The target is a CENP-V/GFA domain-containing protein from Pseudomonadota.

Target sequence: MSKIYTGGCLCGSIRFTATNPNNSHTCSCDICRKHTGAPTVVWIEFNAGNVEWTGKSGKPTTWRSSDTSSRAFCQQCGSSVGAIDDAPVIALLVGGFDDPNDADLAPEFHSFTDMQPTWWQKEVN

Starting nanobody, numbered sequentially along its chain: DVQLVESGGGLVQAGGSLRLSCAASGFTFSRHNMYWGRQAPGKGREWVSFIGFKGNFIAYASSVKGRFTISRDNAKNTLYLQMNNLKPEDTALYYCAKGPEYGSSKVDSWGQGTQVTVSS

Backbone model:
């Protein structure tokens, strides 16, 4: 039986369960930075069928951020929760997980490192 | 320069099969998620299939699941779509697309497409 991850927005209106994480990675692109306010973020990807929205507000509110994807957020508290692709892939932000310390959530790859602020020095081995 | 060149389209009877190829160059193919999309006349682009850069994370639109198979050959820098049991509603321009290096959430390049026409 696969490990079940849980998380949600700051206020609790949006909650999720998720199984079988894939491709945990950082992203420093301008859409990620502007949408979240962070200089870099960690995404964990899931097959959409492996994510269940369990909070009282059901599915998060979305905003169309590109031709292929929408950003997901809580309309009550403003928390960024994830990205919902036209493909059946949901990416969830590691900061929304109840326990972010699991090794399977640690990023293995880094995307758009050339768009990081120059003072943001994240060393990886 | 990034190039994505599709081939293998054509006219096929309903129930038939086609295999599409997408030859990629100008980037490190093995580091990028790859997609197939399609656009029928007068309609917007529709996502068809996805394959992760490792080749083990695969997804399909519900309309094609069980009939289409995506695959990649990182040694040949080529993406494939095997299309079986084709239906007239599969008629469209099929294009491949790439995501950014190691990233997801958006497509950053598209091919020009190859036409698939399925007659009844």
């Amino acid at each position: 039986m696969s490990k079940i991850y849980t998380g949600g927005c700051l206020c609790g209106s949006i909650r999720f369960t998720a199984t079988n994480p894939n491709n945990s990675h950082t992203c420093s692109c301008d859409i990620c930075r502007k949408h979240t306010g962070a200089p870099t973020v960690v995404w964990i990807e899931f097959n959409a069928g492996n994510v269940e929205w369990t909070g009282k507000s059901g599915k998060p509110t979305t905003w169309r951020s590109s031709d292929t994807s929408s950003r997901a957020f809580c309309q009550q508290c403003g928390s960024s929760v994830g990205a919902i692709d036209d493909a059946p892939v949901i990416a969830l932000l590691v900061g929304g997980f109840d326990d972010p310390n699991d090794a399977d959530l640690a990023p293995e790859f880094h995307s758009f490192t050339d768009m990081q602020p120059t003072w943001w020095q994240k060393e990886v081995n | 320069d990034v190039q994505l060149v599709e081939s293998g389209g054509g006219l096929v009877q309903a129930g038939g099969s086609l295999r599409l190829s997408c030859a990629a160059s100008g980037f490190t193919f093995s580091r990028h998620n790859m997609y197939w999309g399609r656009q029928a006349p007068g309609k917007g682009r529709e996502w068809v299939s996805f394959i992760g850069f490792k080749g083990n994370f695969i997804a399909y639109a519900s309309s094609v699941k069980g009939r289409f198979t995506i695959s990649r050959d990182n040694a040949k820098n080529t993406l494939y779509l095997q299309m079986n049991n084709l239906k007239p509603e599969d008629t469209a321009l099929y294009y491949c697309a790439k995501g950014p290096e190691y990233g997801s959430s958006k497509v950053d390049s598209w091919g020009q497409g190859t036409q698939v026409t399925v007659s009844s």

Both the structures and the effects on binding described here came from computational predictions, not measurements.

## Variant 1: F50W+F57E+Y102S

Three aromatic residues of the nanobody changed together. In CDR2, F50 had rested on target V89, and F57 on target N22, F46, N47 and V89. In CDR3, Y102 had leaned on target F109. Predicted affinity decreased sharply, and no reliable binding pose emerged. Disrupted packing was the likely cause, though no single mutation could be blamed.

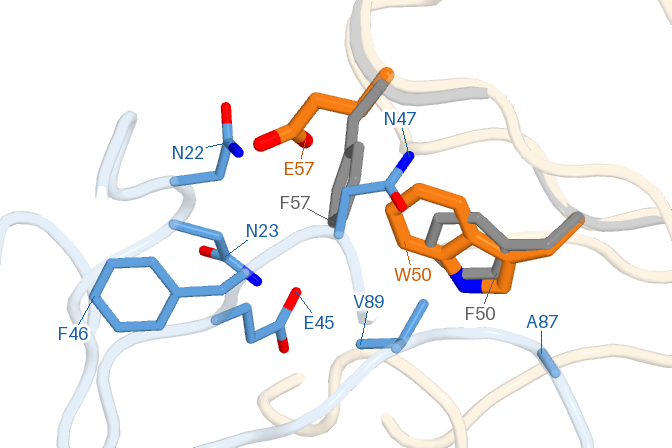
F57E and F50W laid onto the earlier pose near target N22, F46, N47 and V89, with old side chains in gray, new ones in orange and target residues in blue. The close-ups each come from a single predicted structure, whose polar contacts are dashed; a bond that most other predictions lack is treated as absent in the text.

## Variant 2: Y102Q

With the start still the running best, Y102Q alone replaced the ring lying against target F109. This was predicted to destabilize the complex greatly and left its geometry uncertain. Flexible, polar glutamine was probably a poor substitute for a flat aromatic face.

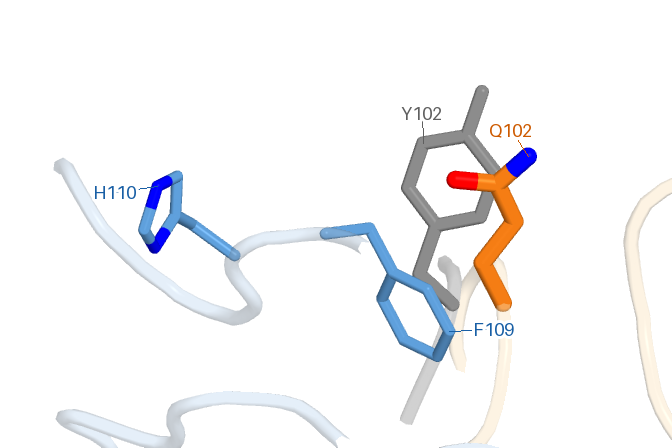
Y102Q beside target F109 and H110.

## Variant 3: N33E+F53L+Y102I

In CDR1, N33 had only grazed target N23 and E45. CDR2's F53 had sat against target N23 and F109, sharing the latter with Y102. Predicted affinity fell steeply, with no dependable pose. Losing both rings at target F109 may have hurt, as may placing a negative charge near target E45.

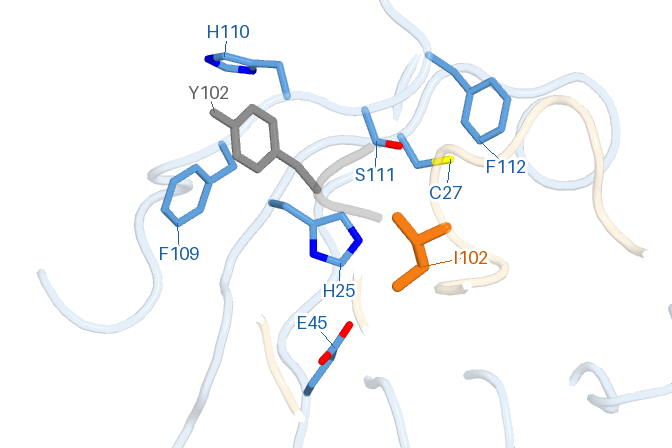
Y102I overlaid on the earlier pose, near target H25, F109 and S111.

## Variant 4: F57V+P100M

Valine replaced the ring touching target N22, F46, N47 and V89, while methionine replaced the CDR3 proline on target F112. The pair was predicted to be strongly destabilizing, and the nanobody could not be placed with confidence. Valine may have been too short, or the loop may have missed proline's rigidity.

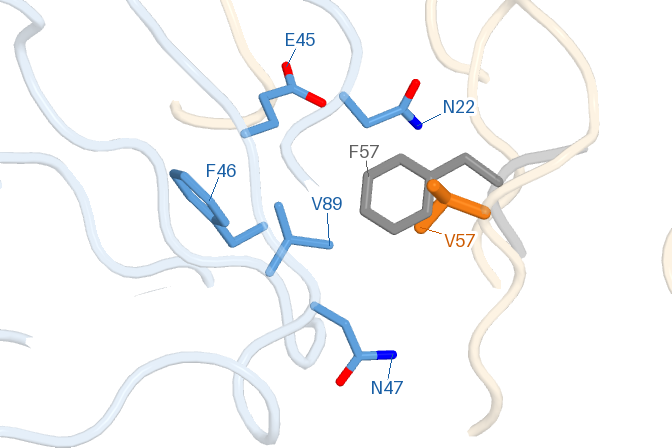
F57V among target N22, F46, N47 and V89.

## Variant 5: F50Q

The nanobody's F50 had made a hydrophobic contact with target V89. Glutamine here brought a large decrease in predicted affinity and no trustworthy pose. A valine side chain offers an amide no hydrogen bonds, so this spot probably needed a nonpolar partner.

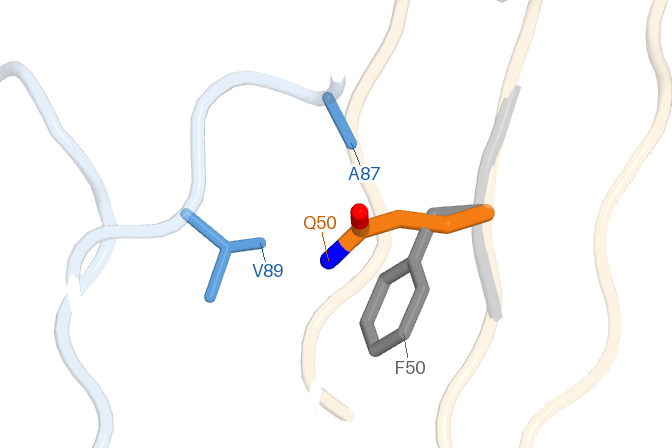
F50Q superimposed on the earlier pose, beside target A87 and V89.

## Variant 6: F57D

Aspartate took the place of the ring nestled among target N22, F46, N47 and V89. Predicted affinity decreased, and the binding mode was unresolved. A short, charged side chain likely suited this partly hydrophobic patch poorly, particularly with target E45 nearby.

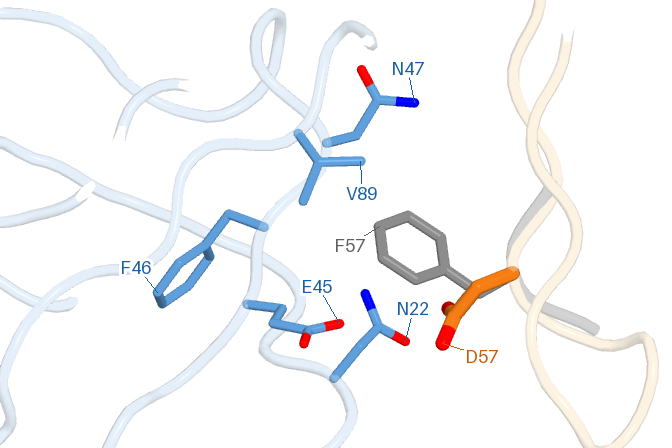
F57D laid onto the earlier pose, near target E45, F46 and V89.

## Variant 7: G103Q+S104N

These CDR3 neighbors had made only light contact, G103 with target H25 and S111, and S104 with target H25 and E45. Enlarging both was predicted to destabilize the complex severely. No clear pose remained to show why, but the loop may have needed small residues to lie close to the target.

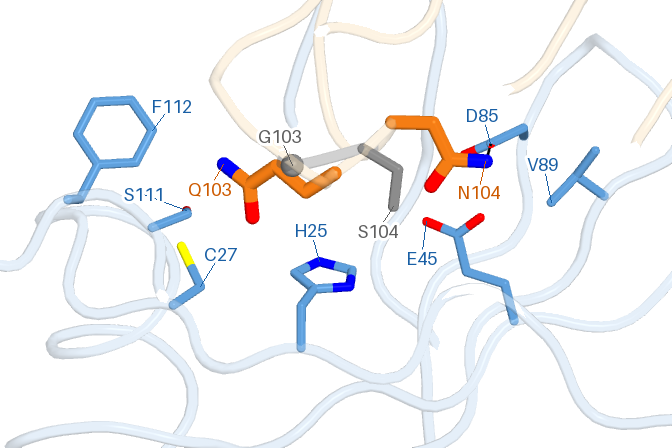
G103Q and S104N near target H25, E45 and S111.

## Variant 8: F57S+Y102I+S105F

This variant removed the rings that met target F46 and F109, and added one at S105, which had brushed target T68, S69 and D85. A steep decrease in predicted affinity followed, without a credible pose. Lost packing and crowding by the new phenylalanine were both plausible causes.

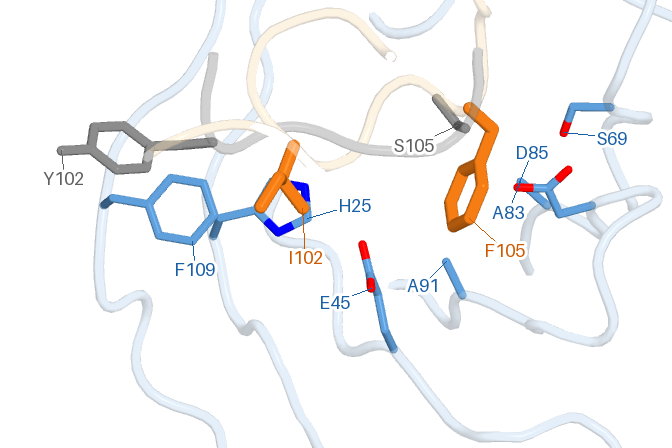
S105F and Y102I with target S69, D85 and F109.

## Variant 9: F57I

Isoleucine kept position 57 hydrophobic where phenylalanine had met target N22, F46, N47 and V89. Predicted affinity dropped heavily, and the nanobody's placement became uncertain. Hydrophobicity alone was apparently insufficient: isoleucine, like valine, branches next to the backbone and may have fitted badly.

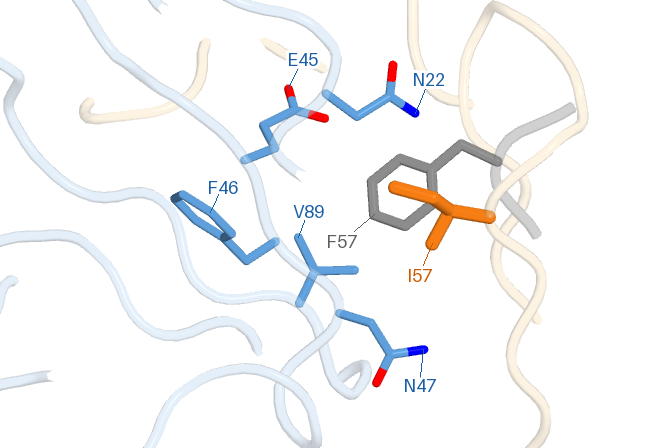
F57I beside target N22, F46, N47 and V89.

## Variant 10: K54N+F57L+P100V

In CDR2, K54 had formed a salt bridge with target E108 and touched target F109. F57 had occupied the patch around target F46, and P100 had rested on target F112. Predicted affinity increased, making this the running best, and all three mutations were carried forward.

N54 made no lasting contact, V100 stayed on target F112, and L57 fitted against target N22, E45, F46 and N47. The nanobody's I58 gained a backbone hydrogen bond to target N47 and S104 settled against target E45, while framework W47 lost target P88. Leucine, branching farther out than isoleucine, may have let CDR2 sit closer, but its effect was not isolated.

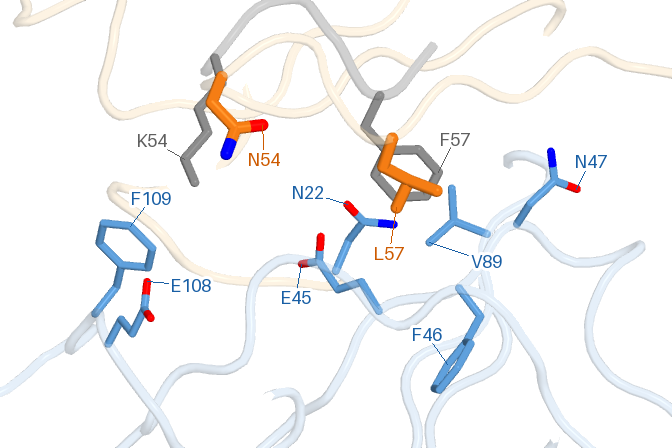
F57L and K54N with target E45, F46, N47, E108 and F109.

## Variant 11: I58N

In the new running best, I58 held target N47 through a backbone hydrogen bond. Asparagine was predicted to destabilize the complex markedly. The bond survived, so the contacts did not explain the loss. Isoleucine may have supported the shape of CDR2 itself.

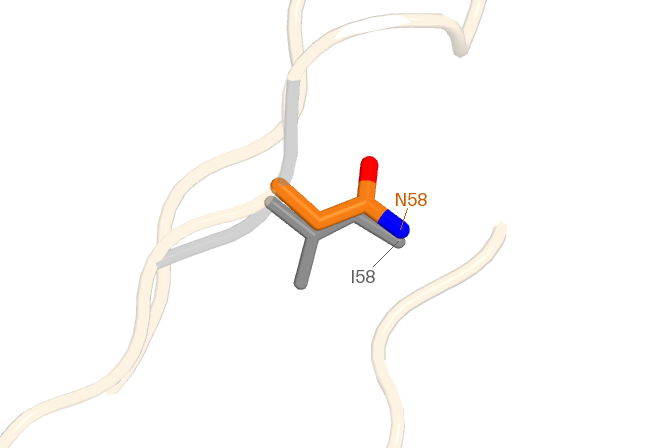
I58N, with no target residue close enough to draw.

## Variant 12: K106A

Alanine shortened a CDR3 lysine that had only skimmed target T68. The decrease in predicted affinity was large. A106 lightly touched target S66 and T68, and the nanobody's S105 and V107 even gained backbone hydrogen bonds to target S69 and T68, respectively. Nothing in these contacts accounted for the result.

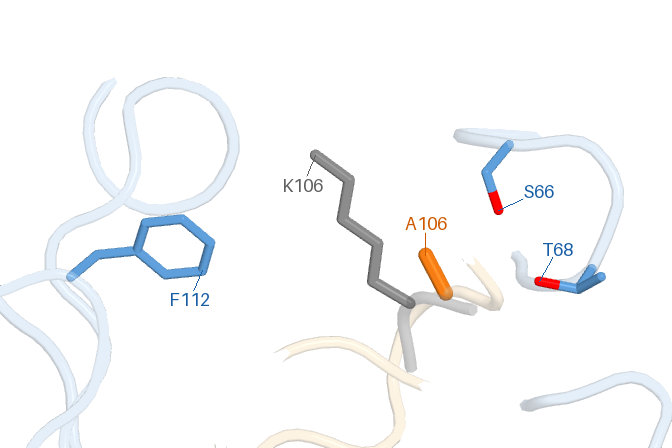
K106A near target S66, T68 and F112.

## Variant 13: L57W

Tryptophan replaced the leucine seated against target N22, E45, F46 and N47. The modelled complex was greatly destabilized and had no well-defined pose. The double ring was probably too bulky for a site that seemed sensitive to shape.

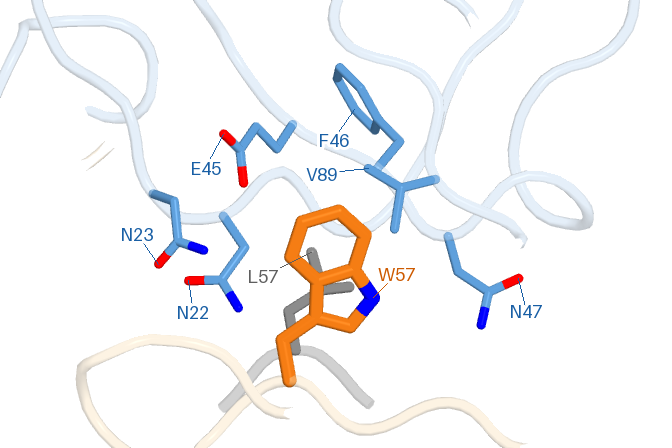
L57W among target N22, E45, F46 and N47.

## Variant 14: F53Y

This mutation added a hydroxyl to the ring touching target N23 and F109. Predicted affinity went down. Y53 kept both contacts and added a hydrogen bond to target E108, but CDR3 changed partners. Y102's backbone hydrogen bond moved from target N23 to H25, and S105 traded a hydrogen bond to target D85 for a backbone one to target S66. That rearrangement may have cost more than the new bond supplied.

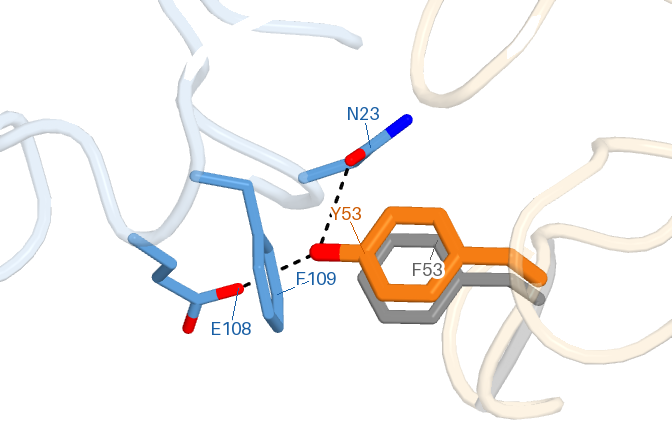
F53Y beside target N23, E108 and F109.

## Variant 15: Y102T

Y102 had lain against target F109 while making a backbone hydrogen bond to target N23. With threonine, predicted affinity decreased sharply. The pose shifted, and T102 turned to target H25 for both packing and a backbone bond.

The nanobody's R31 and W47 picked up target F109 and P88, respectively. However, Y35 left target A87, and I58 and E101 lost their backbone bonds to target N47 and S111. The ring at 102 thus seemed to help position the whole nanobody.

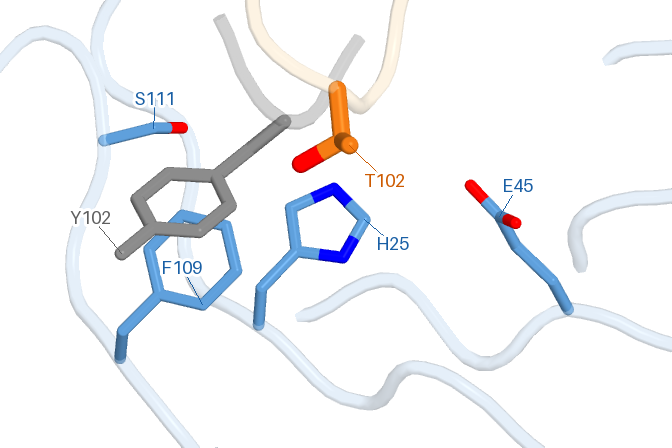
Y102T with the old binder laid onto the new pose, near target H25, E45, F109 and S111.

## Variant 16: F53W

Tryptophan enlarged the ring that met target N23 and F109. It was predicted to stabilize the complex and joined the running best. W53 kept both partners and also reached target H25, while target N23 exchanged its backbone bond with the nanobody's Y102 for a hydrogen bond with N33. The broader ring probably covered surface that phenylalanine and tyrosine could not.

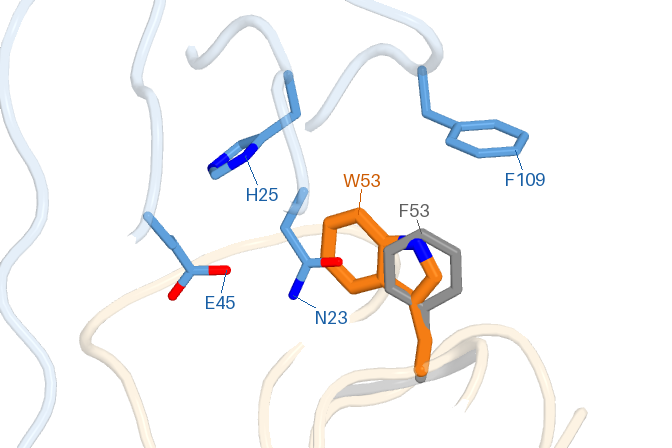
F53W with target N23, H25, E45 and F109.

## Variant 17: V100P+Y102W

V100, on target F112, reverted to proline, and Y102, on target F109, became tryptophan. Together they increased predicted affinity, and both were kept. P100 retained target F112, while W102 spanned target F109 and S111. A wider aromatic face, a stiffer loop or both could have been responsible.

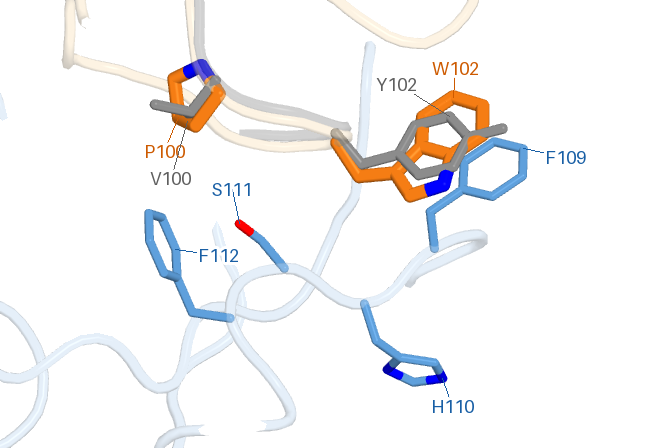
Y102W and V100P beside target F109, S111 and F112.

## What the predictions favor

Variant 17 was the best overall. It differed from the start by F53W+K54N+F57L+Y102W, with much higher predicted affinity and a confidently modelled interface.

Final sequence: DVQLVESGGGLVQAGGSLRLSCAASGFTFSRHNMYWGRQAPGKGREWVSFIGWNGNLIAYASSVKGRFTISRDNAKNTLYLQMNNLKPEDTALYYCAKGPEWGSSKVDSWGQGTQVTVSS

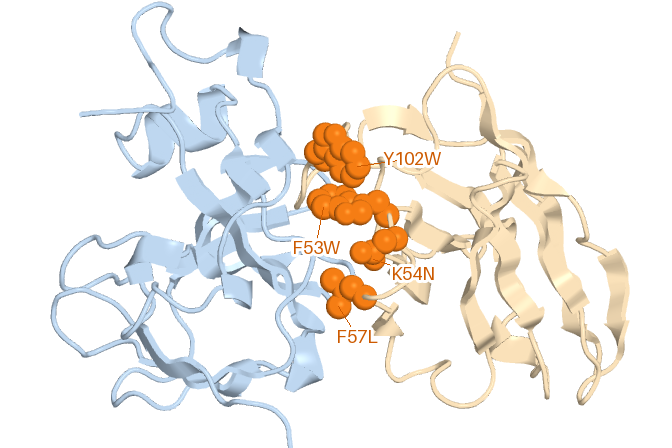
The whole final complex, with the target in pale blue, the nanobody in pale orange and side chains that differ from the start as orange spheres.

The predictions favor large aromatic side chains around target F109, with tryptophan at nanobody positions 53 and 102 in the best design. At 57, facing target F46, they favor a hydrophobic residue of suitable shape: leucine or phenylalanine served, whereas isoleucine, tryptophan and aspartate fared worse. The nanobody's Y35, W47, F50 and A59 cover target D86 to V89, and P100 covers target F112.

Polar contacts surround this packing. The nanobody's I58 and E101 make backbone bonds to target N47 and S111, N33 bonds to target N23 and E45, and the small S104 and S105 bond to target H25 and D85.

The predictions argue against a polar residue at 50, a nonaromatic one at 102, tyrosine at 53, and enlarging 103 and 104 together. They also favor keeping I58 and K106, whose side chains mattered more than their target contacts suggested.